Mutating a minibinder against a Sphingomonas solaris protein

The target was a nucleotidyltransferase domain-containing protein from Sphingomonas solaris.

Target sequence: MLRRSPDPCAAVTFGAMCEQIKTAIAESLKSHPSVASAWGFGSFFRGEDYHDIDILVVIEATNGRLLDISRAIRTTLLRIEHTIGTSIDLIILTETEFESRPLRDMDQLVRITA

Starting binder sequence: QNPNKLFVYLAIRPPVQITKEGDNVKVKIPSEDKEEYAEEAIRKAKKAFPDDEYERIKKEVLKVAAQ

The two are predicted to dock like this:
């Protein structure tokens, strides 16, 4: 680790659960062709105490359809909240917005999708 | 219009639209349950954005929610 090592025991346990959640989200998003990428951030993905799971979904810019696409993605992720047992906080950005690096944690995003 | 227009979309329940045009922040909140949406958008913005951007977003969300 370049800065600090997390607690090895906590990191191993959290890593396995983290990979399961990433896989579930990535699989559920396959039904949404407008999704360009998805990313995790916040305390859950840093291996810290958490109350929810922070997810960023980046979508292709589409003229006049942004709200419809966003609602569909939100509905998909709401359905899997029950399965994963934790609330999801969702942010959706277009590719253009994502490229402007608008978030605090742009250098610490964990990739969910391929 | 500002050519550096940035659309930031906080897709919470239901979605709140936040647009940045240069130094100006514009917010659209669904008309139903405005106060709840504003509170959620502020919480998410605090987690997601640097402090100076968060304060600008919070100010505009509260302004729009009060309309």
């Amino acid at each position: 680790m370049l800065r600090r090592s997390p607690d090895p025991c906590a990191a191993v346990t959290f890593g396995a659960m983290c990979e399961q959640i990433k896989t579930a989200i990535a699989e559920s998003l396959k039904s949404h062709p407008s999704v360009a990428s998805a990313w995790g951030f916040g305390s859950f993905f840093r291996g810290e105490d958490y109350h929810d799971i922070d997810i960023l979904v980046v979508i292709e810019a589409t003229n006049g359809r942004l709200l419809d696409i966003s609602r569909a993605i939100r509905t998909t992720l709401l359905r899997i909240e029950h399965t994963i047992g934790t609330s999801i906080d969702l942010i959706i950005l277009t590719e253009t917005e994502f490229e402007s690096r608008p978030l605090r944690d742009m250098d610490q995003l964990v990739r969910i999708t391929a | 219009q500002n050519p550096n227009k940035l659309f930031v979309y906080l897709a919470i329940r239901p979605p709140v639209q936040i647009t940045k045009e240069g130094d100006n922040v514009k917010v659209k909140i669904p008309s139903e349950d405005k106060e709840e949406y504003a509170e959620e958008a502020i919480r998410k913005a605090k987690k997601a954005f640097p402090d100076d951007e968060y304060e600008r977003i919070k100010k505009e969300v509260l302004k729009v929610a009060a309309q």

All structures and binding outcomes described here were predicted by computer, not measured.

The first mutant combined F7M, K47N and F49Y, and its predicted binding was reduced relative to the starting sequence, which remained the working design. In the starting complex, binder F7 lay against target L66, and binder F49 against target P102 and L103. Binder K47 formed salt bridges with the target's D52, D54 and D89. The mutant could not be placed reliably, so its contacts were unknown. Losing the lysine's charge or altering either phenylalanine could have been responsible.

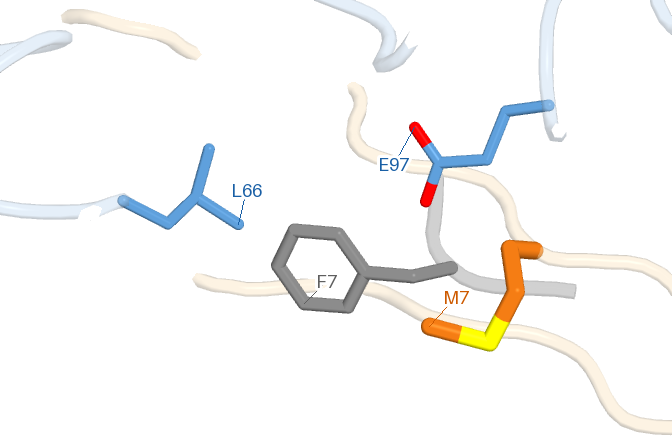
F7M near target L66 and E97, with the mutant laid onto the earlier pose; in the close-ups, old side chains are gray, new ones orange and target residues blue. Each close-up shows one of several predicted models, with close polar atoms joined by dashes; the text follows the consensus of the predictions, so the two can differ.

Y9R, K47Q and D51Q together underperformed in silico, and the model settled on no dependable pose. Binder Y9, in the first strand, had rested its ring on target L67, S70 and I92 while its backbone paired with I92. A charged arginine was probably a poor match for those largely nonpolar neighbors. The glutamines also removed the charges that binder K47 had offered to the target aspartates and binder D51 to target R104.

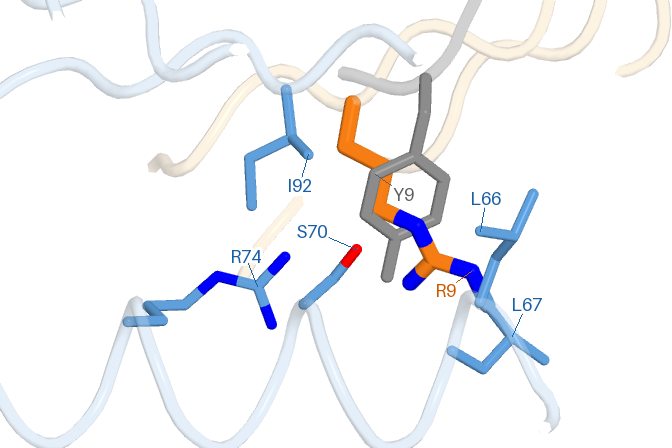
Y9R beside target L66, L67, S70, R74 and I92.

With F7R, Q17E and K47R, predicted binding was greatly reduced, and the placement was again uncertain. Binder F7 and Q17 had contacted target L66 and L67, respectively, and both now became charged. K47R kept the positive charge but changed its shape. An arginine facing a leucine was a plausible liability, although it was not tested alone.

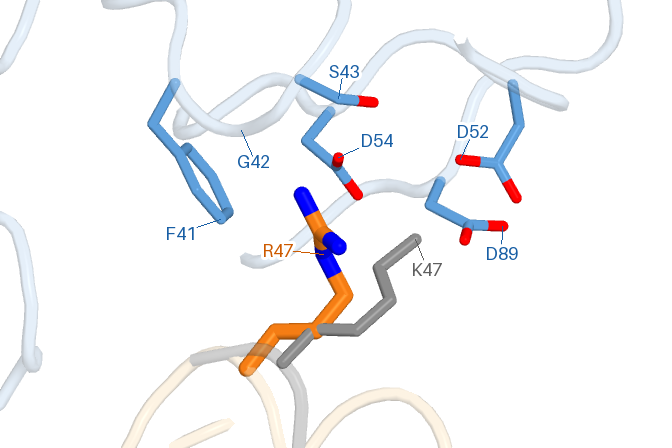
K47R near target F41, D52, D54 and D89, with the mutant laid onto the earlier pose.

A11L, I12L and D51Y left predicted binding essentially unchanged and were not kept. Binder A11 had touched target L90 and paired with its backbone; leucine kept the side-chain contact and reached target R74. At binder position 12, a backbone hydrogen bond to R74 gave way to contacts with target L78 and E81. Meanwhile, binder Y51 lacked the salt bridge to target R104, and binder Y9 slipped off target S70 and I92. Gains and losses may have canceled.

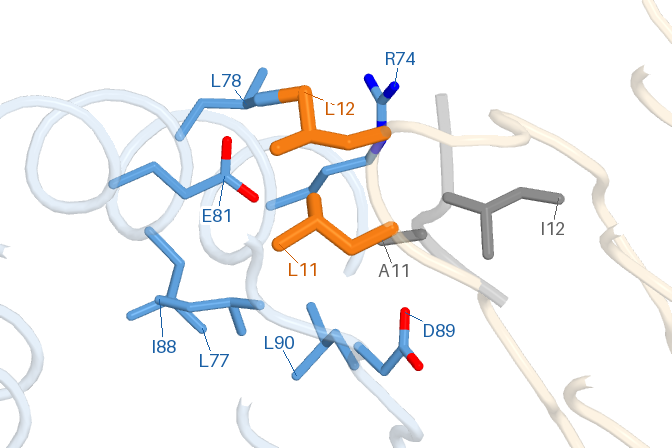
A11L and I12L among target R74, L78, E81 and L90, with the old binder laid onto the new pose.

The combination F7S, P14A and K44E was computed to be strongly unfavorable, with no trustworthy complex to inspect. Binder K44, in the first helix, had formed a salt bridge with target D89, so glutamate would be expected to turn attraction into repulsion. Serine removed the ring that had covered target L66. Binder P14 had only grazed target R74, though replacing a proline can loosen a loop.

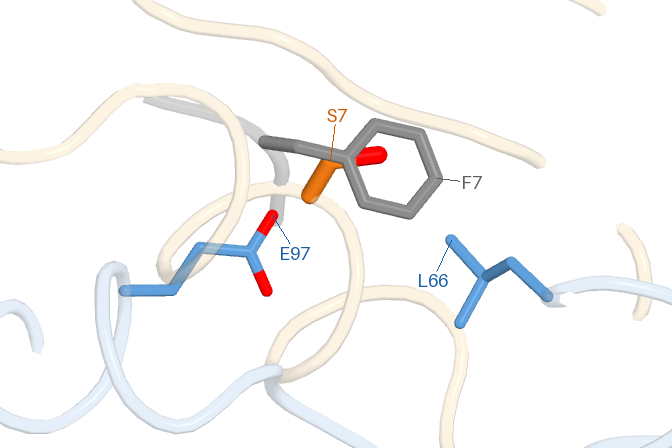
F7S near target L66 and E97, with the mutant laid onto the earlier pose.

The mutant carrying I12V, K46M and A48F performed about as well in silico as the working design and did not replace it. Binder F48 added contacts with target F41, D54 and I91, and binder K44 gained a salt bridge to target D52. However, binder V12 made no lasting contact, and binder P50 left target R104. Binder positions 46 and 48 both kept their hydrogen bonds to R104, understandably, since these came from the backbone.

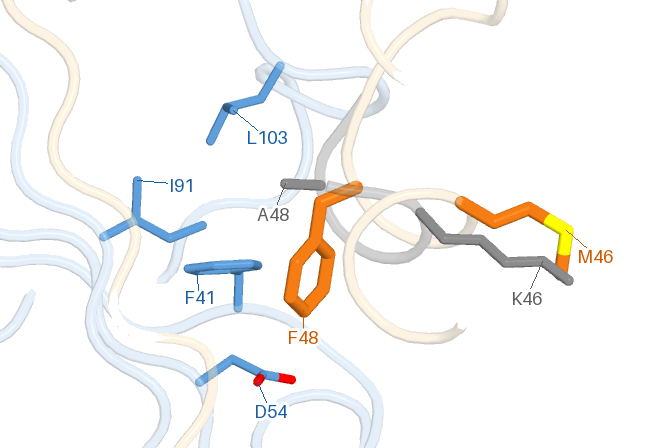
A48F and K46M with target F41, D54, I91 and L103.

F7Y, K44D and F49Q were together expected to reduce affinity. No reliable pose emerged, leaving only the old contacts as a guide. Binder position 44 again put an acid opposite target D89, glutamine replaced the ring that had met target P102 and L103, and tyrosine added a hydroxyl near target L66. Each was a possible cause.

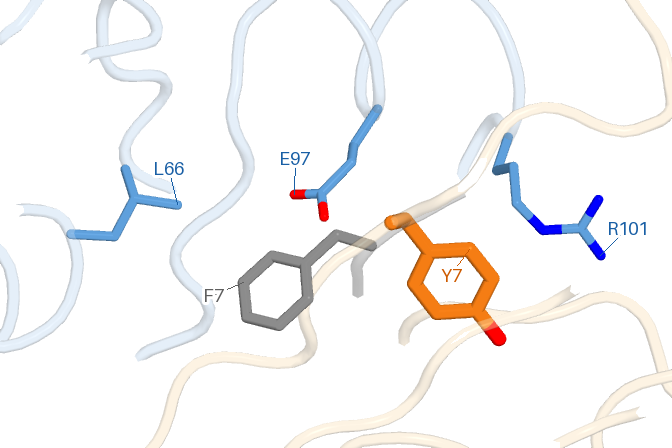
F7Y beside target L66, E97 and R101.

Predicted binding was reduced for L6I, Y9Q and I12T, a mutant the model could not position with confidence. Binder L6 had leaned on target E97, and binder I12 had bonded to target R74 through its backbone. Y9Q was the most suggestive change because, like Y9R, it took the ring away from target L67, S70 and I92.

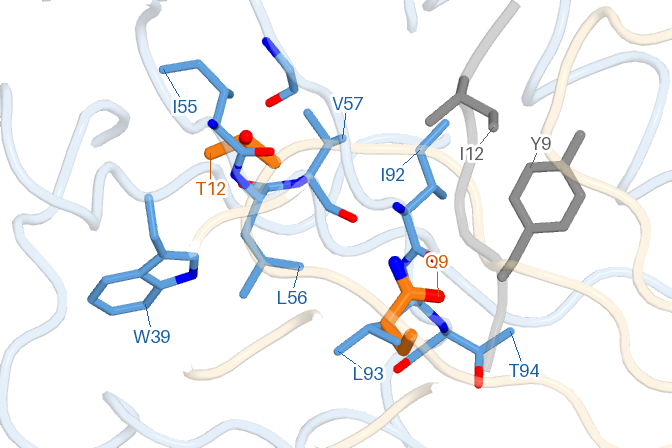
Y9Q and I12T near target D89, I92, L93 and T94, with the mutant laid onto the earlier pose.

L6N, Q17E and K46R outperformed the starting sequence in silico, and this mutant became the working design. In the second strand, binder Q17 had touched target L67, whereas E17 formed salt bridges with target R71 and R74. Binder N6 only brushed target T96 and E97, and binder R46 kept the backbone bond to target R104. Salt bridges from binder R13 to target E81, and from binder K47 to target D52 and D54, disappeared. Pairing an acid with the target arginines was the likeliest benefit, although Q17E had evidently not been enough alongside F7R and K47R.

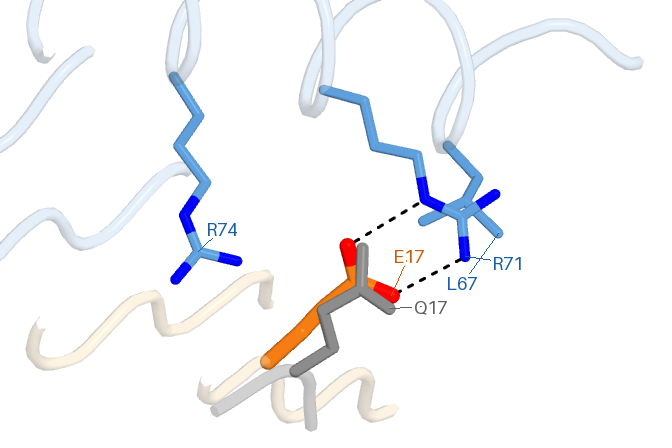
Q17E with target L67, R71 and R74, with the old binder laid onto the new pose.

Adding L10K, E17R and A48L to this working design was expected to reduce affinity sharply, and no credible pose was found. E17R put a positive charge where the binder had paired with target R71 and R74, while L10K put one where leucine had met target I91. Binder position 48 had accepted phenylalanine earlier, so added bulk there seemed a less likely explanation than the charges.

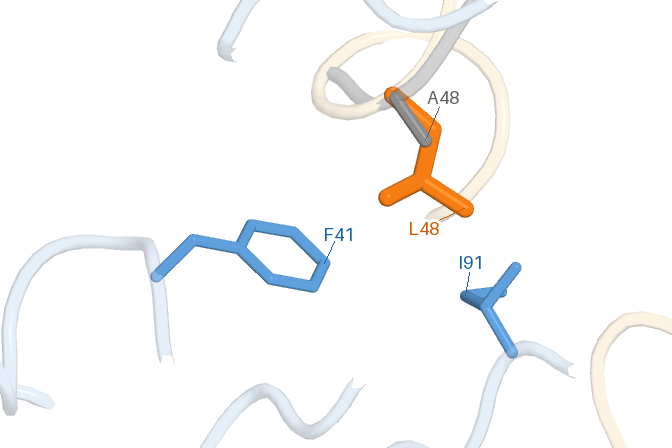
A48L beside target F41 and I91.

K5M, P14V and P15Y were computed to be unfavorable as a set. Binder M5 gained a contact with target E97, and binder Y15 lay against target R71 and R74, hydrogen bonding to the latter, which proline had only skimmed. Binder K47 also regained its salt bridges. On the other hand, binder V14 lost the proline's contact with target L78, and binder E17 lost its salt bridge to R74. The contacts did not clearly explain the result; removing adjacent prolines may have made the segment too flexible.

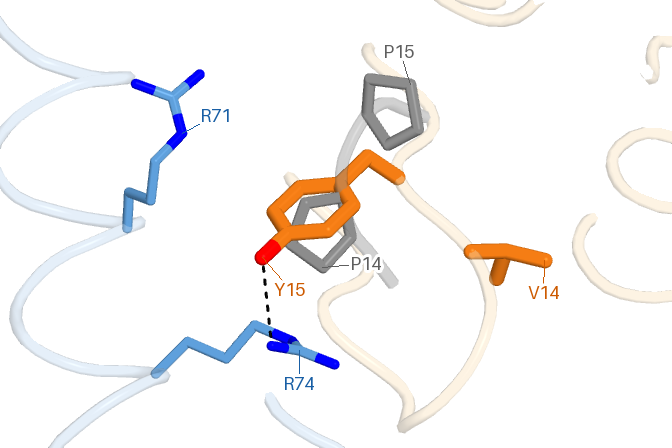
P15Y and P14V near target R71 and R74, with the old binder laid onto the new pose.

The mutant with N6L, V8G and A11P underperformed by a wide margin in silico. Binder position 6 stayed marginal, and glycine gave up the packing of binder V8 on target L93. Binder P11 touched target L90 but lacked alanine's backbone hydrogen bond to it and its contact with target R74. Proline has no amide hydrogen to donate and glycine favors strands poorly, so the pairing of the binder's first strand with the target probably suffered. Restored salt bridges from binder K47 did not compensate.

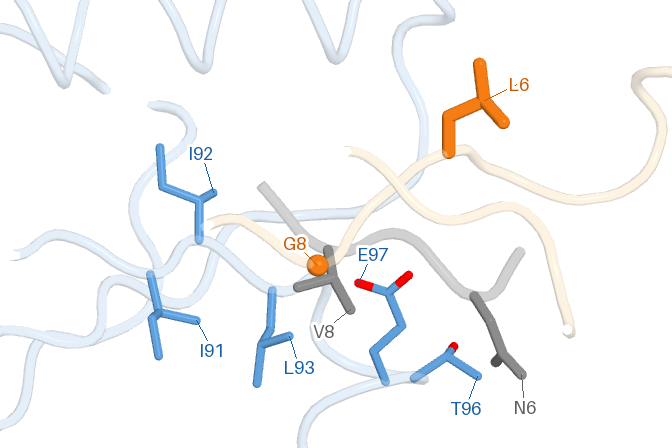
V8G and N6L with target I91, I92, L93, T96 and E97.

Q1N, R13G and P15E greatly improved predicted binding and were carried into the working design. Binder R13 had made only glancing contact with target R74 and D89. The backbone of G13 hydrogen bonded to both and paired with the backbone of target I88. Glycine's small size and conformational freedom plausibly let the loop approach and extend the strand pairing. Binder N1 stayed out of steady contact, and binder E15 only grazed R74, though its charge may have helped. Elsewhere, binder F7 and T19 reached target L67, and the backbone of binder P14 bonded to R74.

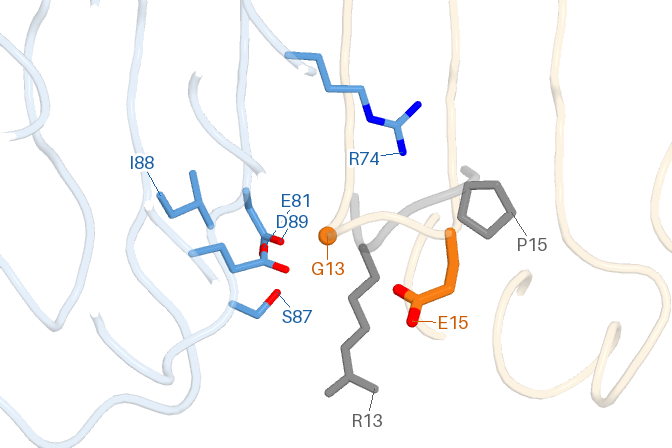
R13G and P15E among target R74, E81, I88 and D89.

Predicted binding was about the same after Y9F, K28L and D51E, so the working design stood. Binder F9 reproduced the tyrosine's contacts with target L67, S70, R71, R74 and I92, suggesting that the ring mattered more than the hydroxyl. K28L removed a positive charge near target R71, but binder K26 then sat close to that arginine. Binder E51 made only faint contact with target R104 in place of the salt bridge.

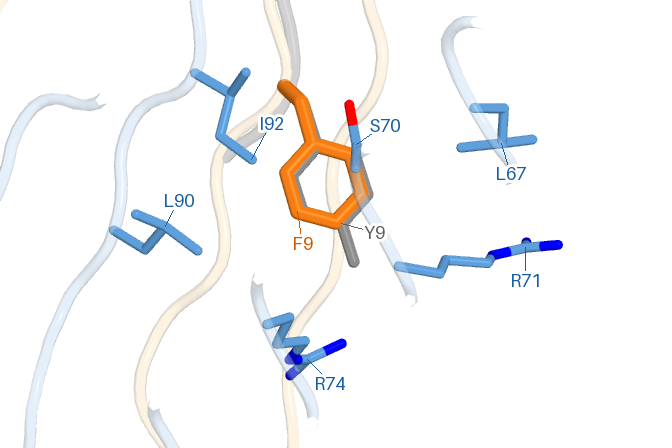
Y9F against target L67, S70, R71, R74 and I92.

V8L, L10Y and A11Q were expected to enhance affinity and joined the working design. Binder Y10 packed against target I91, which leucine had by then only brushed. Binder Q11 kept alanine's backbone pairing with target L90 and added a side-chain hydrogen bond to target R74. Binder L8 touched target L93 more lightly than valine had, so positions 10 and 11 seemed the likelier contributors. Binder F7 also gained a backbone bond to target E97 and binder P50 met target L103, while binder P14 and V16 lost their respective contacts with target L78 and R74.

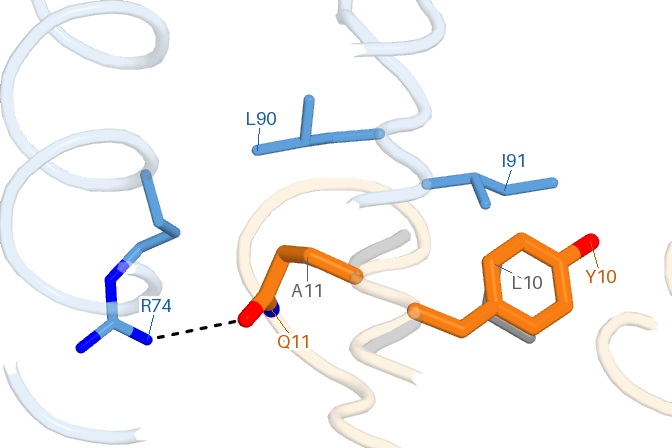
A11Q and L10Y with target R74, L90 and I91.

Q11P, I12G and R46K were computed to be highly unfavorable, and the binder adopted a different pose. Binder P11 lost the bonds to target L90 and R74 and merely grazed target L66. Binder G12 and K46 had no steady partners, where I12 had skimmed target D89 and R46 had bonded to target R104. Lysine had occupied position 46 at the start without losing that bond, so proline and glycine in the strand were again the likelier cause.

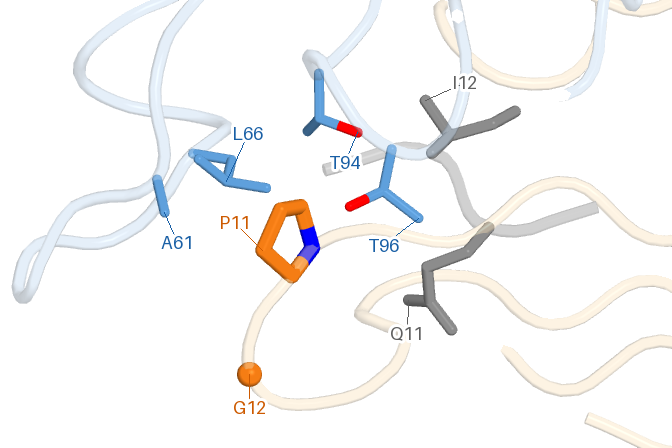
Q11P and I12G with target A61, L66, T94 and T96, with the old binder laid onto the new pose.

With F7Y, E21D and F49M, the binder underperformed the working design in silico. Binder Y7 still met target L66 and T94 and formed hydrogen bonds to target S70 and the L66 backbone, but lost the phenylalanine's contact with target L67 and backbone bond to target E97. The shorter binder D21 no longer reached L67. Binder M49 preserved the contacts with target I91, L103 and R104, so poorer coverage of L67 was a reasonable, unproven explanation.

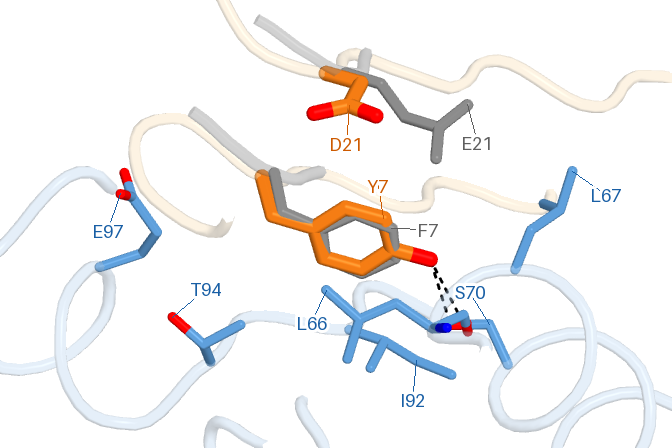
F7Y and E21D near target L66, L67, S70, T94 and E97.

The best design overall carried Q1N, L6N, V8L, L10Y, A11Q, R13G, P15E, Q17E and K46R. Its predicted binding was greatly improved over the start, and its interface was modelled with confidence.

Final binder sequence: NNPNKNFLYYQIGPEVEITKEGDNVKVKIPSEDKEEYAEEAIRKARKAFPDDEYERIKKEVLKVAAQ

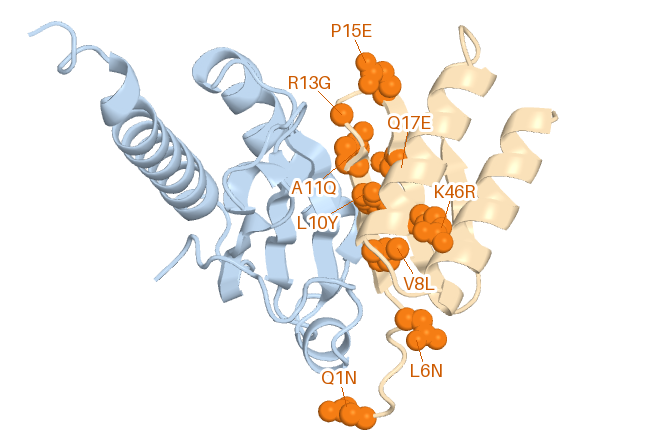
The whole final complex, with the target pale blue, the binder pale orange and side chains that differ from the start shown as orange spheres.

The predictions favored, above all, a binder whose backbone paired with the target strand at I88, L90 and I92, through binder positions 13, 11 and 9. Along that stretch they favored phenylalanine at 7 against target L66 and L67, an aromatic ring at 9, tyrosine at 10 against target I91, glutamine at 11 toward target R74, and glycine in the loop at 13. Charge was best matched by glutamate at binder position 17 facing target R71 and lysine at 44 facing target D52 and D89. Binder T19 and E21 covered target L67, while binder F49 and P50 supplied nonpolar contact around target L103, and backbone groups at 46, 48 and 49 held target R104.

The predictions disfavored mutants with proline at binder position 11, glycine at 8 or 12, a substitute for F7 or F49, a nonaromatic residue at 9, a positive charge at 10 or 17, or an acid at 44. Replacing binder K47 also accompanied poorer predictions, although its salt bridges were absent from the final interface. Because the mutations came in groups, each of these preferences remained an inference.